Designing a nanobody against ribosomal protein L18e

A phenylalanine stands out in this site, its large aromatic ring leading a loop of otherwise small residues: glycine, alanine and serine. The target is the archaeal 50S ribosomal protein L18e, possibly one domain of it, and the binder is a 120-residue nanobody. Every structure and binding effect here is a computer prediction, not a measurement.

Target sequence: MKDSFATAVTEELQRAGRGKDAKFLGNISRLMSKPRKNLASVNLAKLDRITKKGEVVVVPGKLLGTGLLAHKLEIYSFGASKAAVEGVEKAGGSISPILELVKKHPKGTGVRIIK

Starting nanobody: QVQLQESGGGLVQPGGSLRLSCAASGSISSINLVGWYRQTPGNQRELVATILNDFPGKYADSLKGRFTISRENAENTVYLQMNSLKPEDTAIYYCKYILYHFTSPNEEYWGQGTQVTVSS

Residues are numbered sequentially along each chain, not by an antibody scheme, and CDR1 to CDR3 are the nanobody's binding loops. Replacements are always in the binder, and each mutant is built on, and compared with, the best design so far. That is initially the starting nanobody, which cannot be placed on the target with confidence.

1. Problem: What does Tyr100Phe in CDR3 do? Solution: The mutant ranks about the same and is set aside. Removing the hydroxyl while keeping the ring leaves the binding pose as uncertain as before, so there are no dependable contacts to compare.

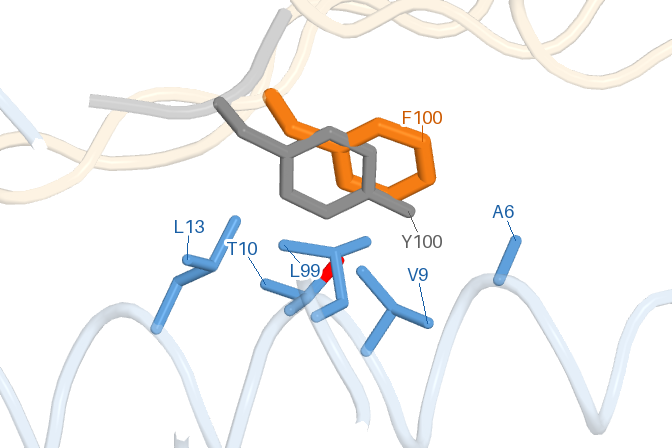
Tyr100Phe with target Val9, Leu13 and Leu99; close-ups show the old side chain in gray, the new one in orange and target residues in blue. The close-ups each come from a single predicted structure, whose polar contacts are dashed; the text goes by what most predictions agree on, which may be fewer bonds.

2. Problem: How does Tyr100Lys, at the same position, fare? Solution: Computed binding is essentially unchanged, and the starting design stays. The flexible, positively charged lysine grazes target Leu99, but so marginal a contact seems to offer little anchorage.

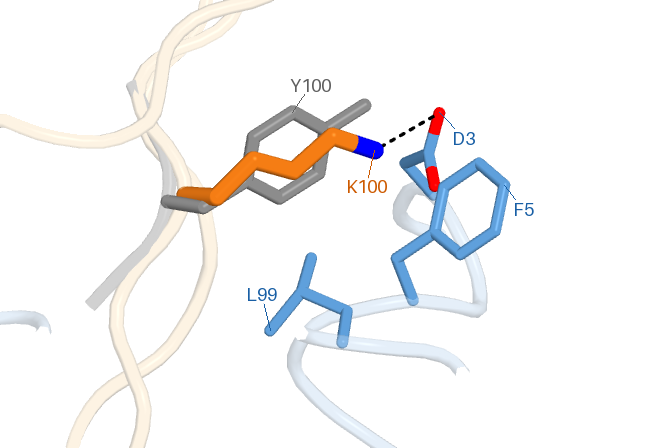
Tyr100Lys with target Asp3, Phe5 and Leu99.

3. Problem: What follows from Ser30Leu in CDR1, Pro56Thr in CDR2, and Phe102Thr and Thr103His in CDR3? Solution: The mutant ranks lower and is dropped. Size and polarity change across all three loops, but neither design has a reliable pose, so contacts cannot explain the decline.

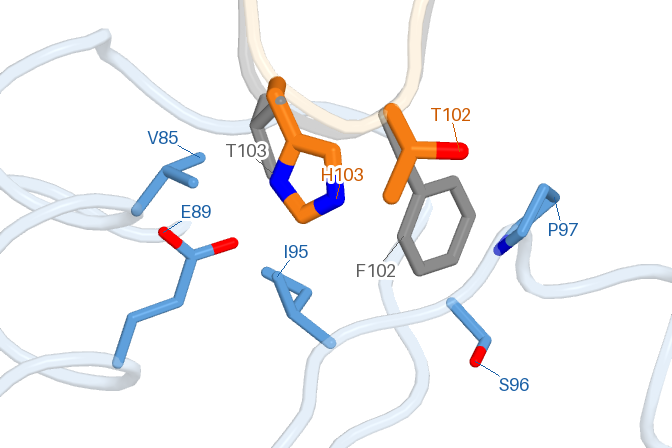
Phe102Thr and Thr103His with target Val85, Glu89, Ile95 and Pro97.

4. Problem: What happens with Asp54Asn in CDR2 and Phe102Ala in CDR3? Solution: Computed binding goes up, and this becomes the best design so far. A credible pose now emerges. Binder Asn54 lies against target Phe5 and Phe78, and its backbone hydrogen-bonds to that of target Ala80. Binder Ala102 nestles against target Glu12 and Val102. Losing a charge may make it easier to approach the aromatic rings, and losing a bulky ring may let CDR3 reach the helices, but the credit cannot be divided.

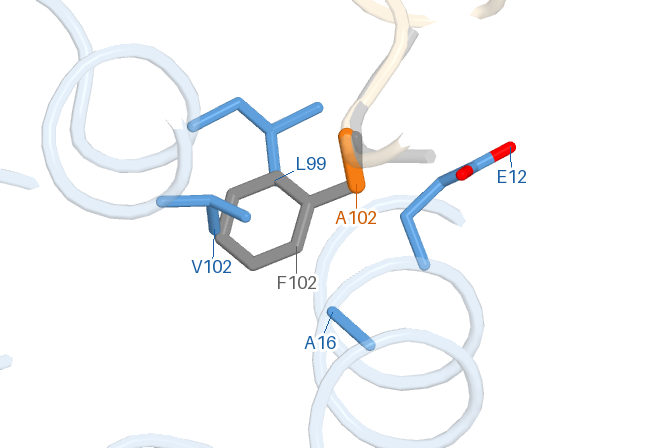
Phe102Ala with target Glu12, Ala16, Leu99 and Val102.

5. Problem: How do Asn54Ala and Phe55Leu, neighbors in CDR2, affect the design? Solution: It ranks far lower, so both are discarded. Besides the contacts of Asn54, the binder had relied on Phe55 lying across target Phe78, Gly79, Ala80, Ile95 and Pro97. Now the pose is uncertain. Leucine may be unable to fill the space of a flat ring, though the alanine could also contribute.

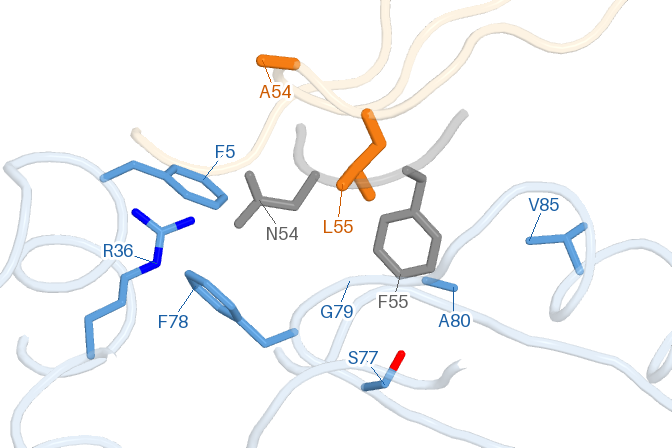
Phe55Leu and Asn54Ala with target Phe5, Phe78, Gly79 and Ala80.

6. Problem: What comes of Phe55Met in CDR2 with Thr103Glu in CDR3? Solution: Computed binding goes down sharply, and the mutant is rejected. No dependable pose remains. Methionine is hydrophobic but lacks the ring's breadth and rigidity, while glutamate puts a charge where binder Thr103 rested on nonpolar target Ala16. Either could be responsible.

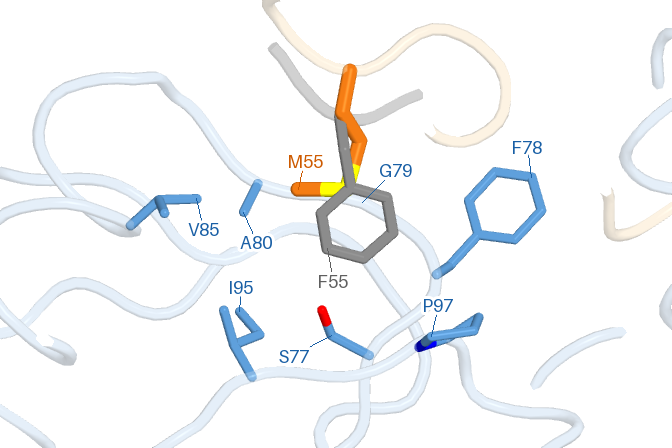
Phe55Met with target Phe78, Gly79, Ile95 and Pro97.

7. Problem: What does Tyr100Phe do in the present background? Solution: This time it ranks much lower, and tyrosine stays. Binder Tyr100 sat against target Pro97 and Glu100, whereas the mutant cannot be placed reliably. The hydroxyl had no evident hydrogen bond, so the contacts do not explain so large a loss. Comparison with the first mutant shows how much a replacement's effect depends on its background.

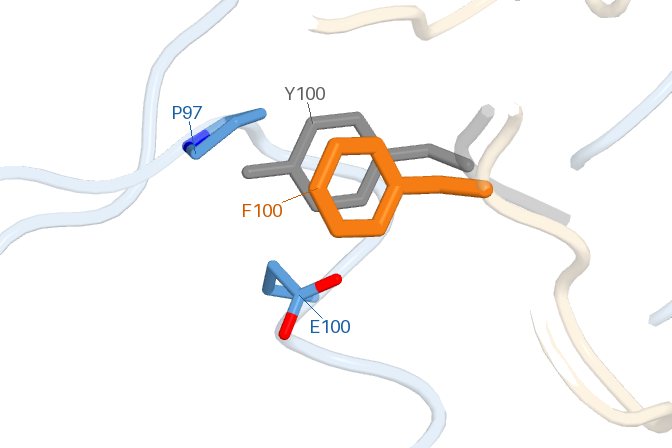
Tyr100Phe with target Pro97 and Glu100.

8. Problem: What is the effect of Asn106Gln in CDR3? Solution: Computed binding goes down steeply, and the replacement is not kept. Binder Asn106 hydrogen-bonded to target Glu100 and Lys103, and with glutamine the whole pose becomes doubtful. The amide is the same but sits one methylene farther out, which suggests that reach matters here.

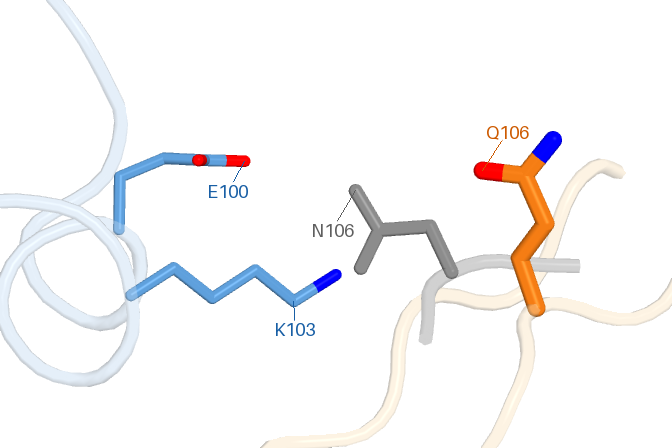
Asn106Gln with target Glu100 and Lys103.

9. Problem: Where do Ser30Val in CDR1 and Asn54Trp in CDR2 leave the design? Solution: It ranks about level, so the best design so far stands. Binder Val30 presses against target Phe5 and Ala8, which serine only brushed. Binder Trp54 keeps the contacts with target Phe5 and Phe78 and the backbone bond to Ala80, and also reaches Gly79. There is apparently room for bulk, but the added contact brings no net gain.

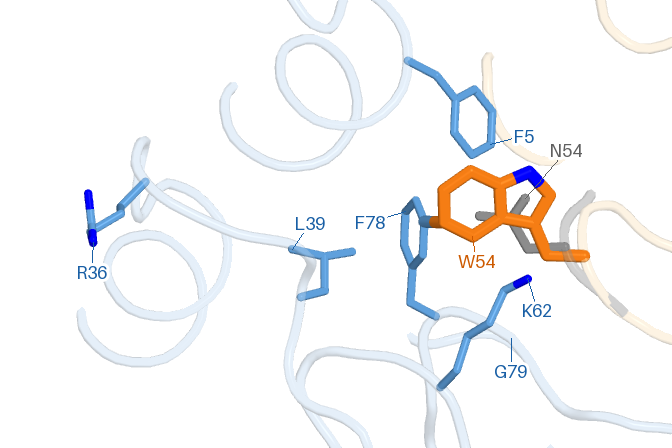
Asn54Trp with target Phe5, Arg36, Phe78 and Gly79.

10. Problem: What results from Thr103Val and Ser104Asp in CDR3? Solution: The pair ranks lower and is left behind. Binder Thr103 touched target Ala16, and the backbone of binder Ser104 hydrogen-bonded to target Lys103; the mutant's placement is unreliable. Valine closely matches threonine in shape, so the new charge is the likelier culprit, although it is not tested alone.

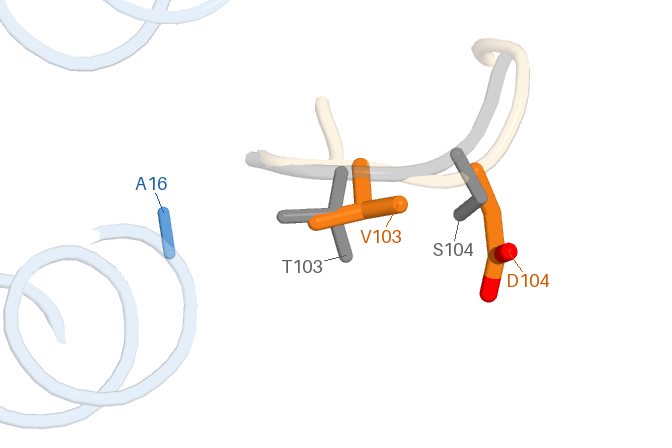
Thr103Val and Ser104Asp with target Ala16.

11. Problem: What does Asn54Gly do to CDR2? Solution: Computed binding holds roughly steady, and asparagine is retained. Glycine gives up the side-chain contacts with target Phe5 and Phe78 but preserves the backbone bond to target Ala80. Since tryptophan is also tolerated, this position probably contributes mainly through its backbone.

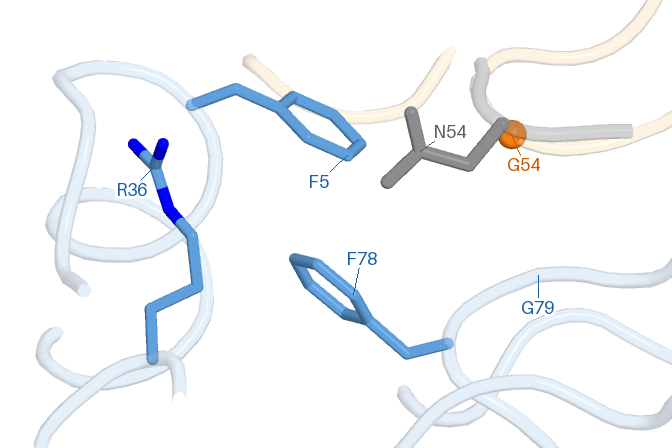
Asn54Gly with target Phe5, Arg36, Phe78 and Gly79.

12. Problem: How does the binder respond to Leu52Asp, Phe55Leu and Pro56Tyr in CDR2, plus Tyr100Arg in CDR3? Solution: It ranks far lower, and none is carried forward. The pose loses its definition. Binder Leu52, Phe55 and Tyr100 all met target Pro97, while binder Pro56 lay against target Ser81, Lys82 and Val85. Charges beside a nonpolar proline ring may be costly, but no single cause can be separated out.

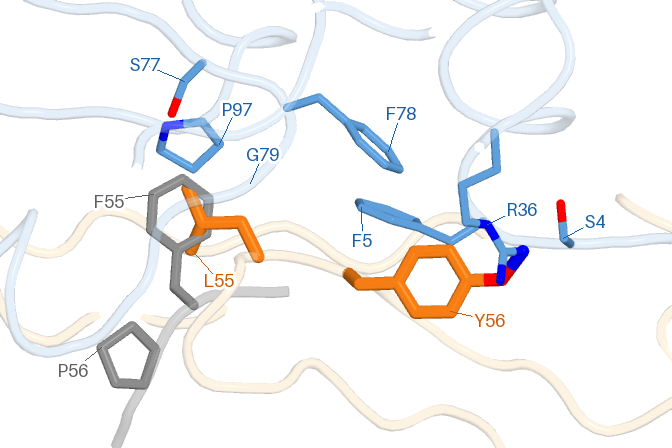
Phe55Leu and Pro56Tyr with target Phe5, Phe78, Gly79 and Pro97.

13. Problem: What does Pro56Tyr do alone? Solution: Computed binding goes down by a wide margin, so proline stays. Its fit against target Ser81, Lys82 and Val85 gives way to an uncertain pose. Proline is compact and restricts the backbone, so it may both suit this spot and hold the neighboring binder Phe55 in position. This replacement could by itself account for the previous result.

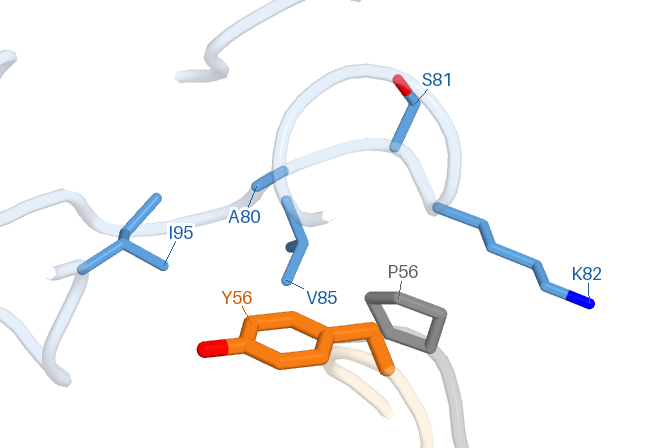
Pro56Tyr with target Ser81, Lys82 and Val85.

14. Problem: What happens with Asn54Asp in CDR2 and Tyr100Leu, His101Gly and Asn106Asp in CDR3? Solution: The mutant ranks much lower and is abandoned. It has no trustworthy placement, whereas the backbone of binder His101 had hydrogen-bonded to target Lys103. Glycine may loosen CDR3, Asp54 restores the starting charge, and Asp106 puts an acid near target Glu100. Their effects cannot be disentangled.

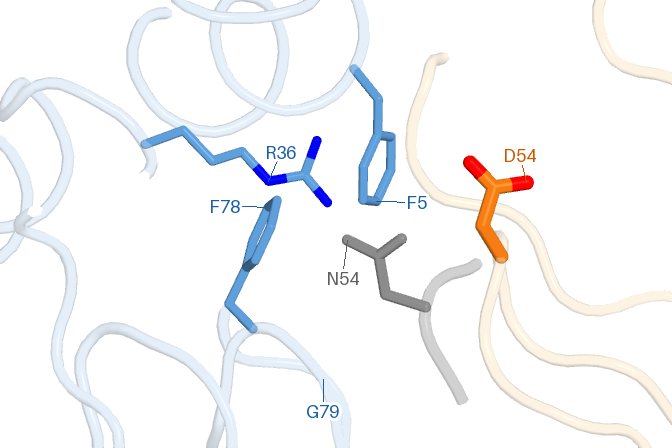
Asn54Asp with target Phe5, Arg36, Phe78 and Gly79.

15. Problem: How do Asn53Gly in CDR2 and Asn106Asp in CDR3 fare together? Solution: Computed binding goes down heavily, and neither is adopted. The model no longer settles on a pose. Glycine removes the side chain that lay against target Phe5. Aspartate, unlike asparagine, cannot donate a side-chain hydrogen bond to target Glu100 and may repel it. Both are plausible causes.

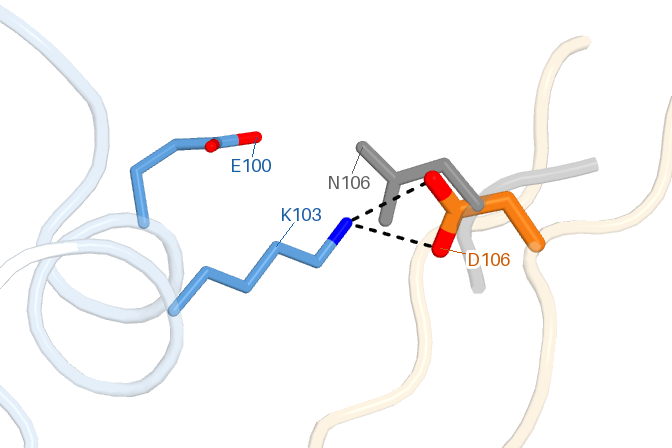
Asn106Asp with target Glu100 and Lys103.

16. Problem: What follows from Pro56Val in CDR2 with Tyr100Phe, Ser104Ala and Asn106Tyr in CDR3? Solution: The mutant ranks well below the best design so far, a large loss, and is discarded. Its pose is unresolved. Tyr100Phe is already damaging alone in this background, and the binder also gives up the rigid proline and the amide facing target Glu100 and Lys103. Little can be learned about Ser104Ala.

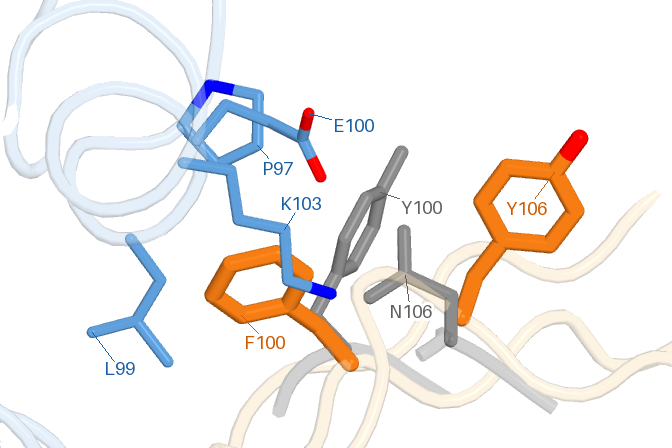
Tyr100Phe and Asn106Tyr with target Pro97, Leu99, Glu100 and Lys103.

17. Problem: What comes of Ser30Gly in CDR1, Asn53Thr in CDR2, and Tyr100Leu and Thr103Val in CDR3? Solution: The mutant ranks higher and becomes the best design so far. Binder Gly30 skims target Ser4 as well as Phe5 and Ala8, Thr53 stays against target Phe5, and Val103 stays against target Ala16. Binder Leu100 still meets target Pro97 but leaves target Glu100, to which binder Asn106 also loses its hydrogen bond. Meanwhile binder His101 and the backbone of Ala102 gain hydrogen bonds to target Glu12. CDR3 may have settled into a better position, though no one replacement can be credited. Leu100 and Val103, both seen in lower-ranking mutants, are evidently acceptable in this company.

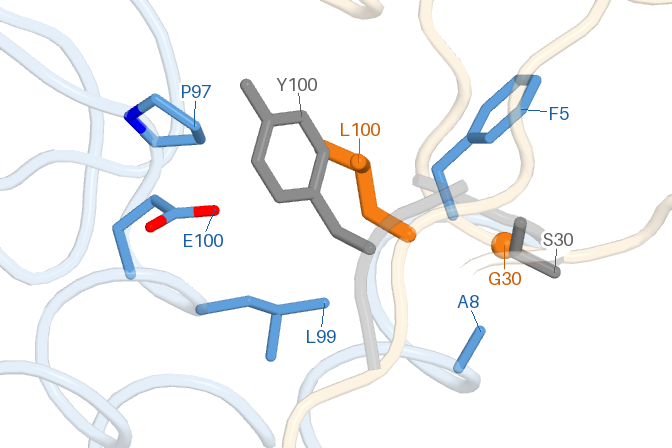
Tyr100Leu and Ser30Gly with target Phe5, Ala8, Pro97 and Glu100.

18. Problem: What does Leu52Ala in CDR2 do? Solution: Computed binding goes up greatly, and the replacement is kept. Leucine sat firmly against target Pro97, which alanine only grazes. Binder Phe55 now also reaches target Ser96, while binder Asn106 loses its hydrogen bond to target Lys103. The leucine may have been propping the surfaces apart, so that trimming it lets the aromatic ring seat more fully.

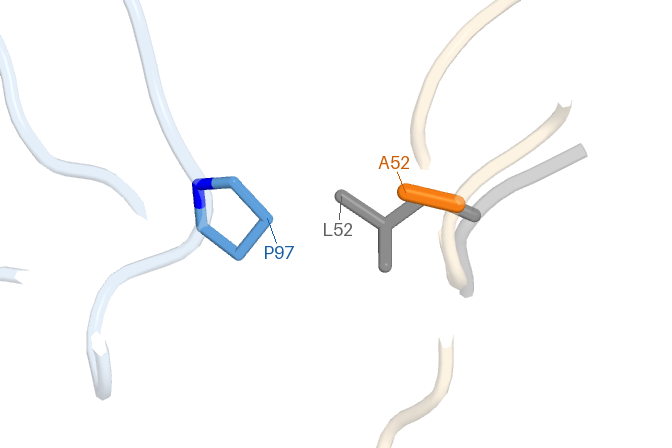
Leu52Ala with target Pro97.

This last mutant is the overall best. It ranks far higher than the start, has a confidently predicted interface, and carries Ser30Gly, Leu52Ala, Asn53Thr, Asp54Asn, Tyr100Leu, Phe102Ala and Thr103Val.

Final nanobody: QVQLQESGGGLVQPGGSLRLSCAASGSISGINLVGWYRQTPGNQRELVATIATNFPGKYADSLKGRFTISRENAENTVYLQMNSLKPEDTAIYYCKYILLHAVSPNEEYWGQGTQVTVSS

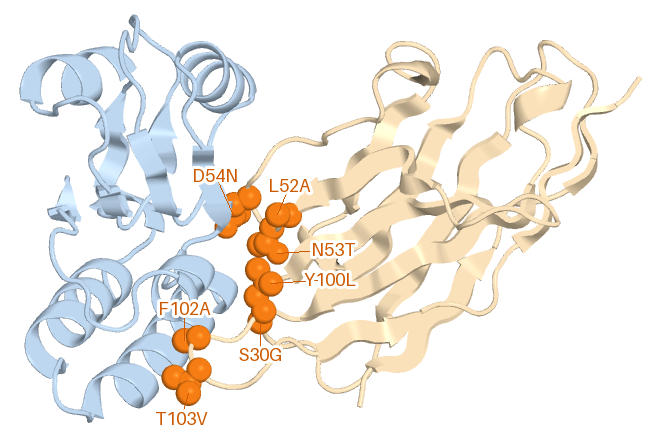
The whole final complex, with the target in pale blue, the binder in pale orange and side chains that differ from the start as orange spheres.

The predictions favor a CDR2 that fits closely along the target's Phe78 loop. Aromatic Phe55 covers target Ser77 to Ala80 and Ile95 to Pro97, and compact Pro56 meets target Ser81, Lys82 and Val85. Binder position 54 supplies a backbone bond to target Ala80 and accepts neutral side chains of very different sizes, while position 52 does best small. Nearby, binder Lys58 forms a salt bridge with target Glu89, Thr53 touches target Phe5, and hydrophobic Ile31 of CDR1 lies on target Phe5, Val9 and Leu99, although positions 31 and 58 are never varied.

In CDR3, the predictions favor modest nonpolar side chains: Leu100 on target Pro97, Ala102 against target Glu12 and Val102, and Val103 on target Ala16. Binder His101 and the Ala102 backbone hydrogen-bond to target Glu12, and the backbones of binder residues 101, 102 and 104 engage target Lys103. Position 106 prefers the short amide of asparagine, which in the final model again bonds to target Glu100.

The clearest things to avoid are Tyr56, Gln106 and, once the binder is docked, Phe100, each of which lowers computed binding on its own. Replacing Phe55 or adding acidic residues at the interface also looks unfavorable, though that evidence comes only from combined replacements.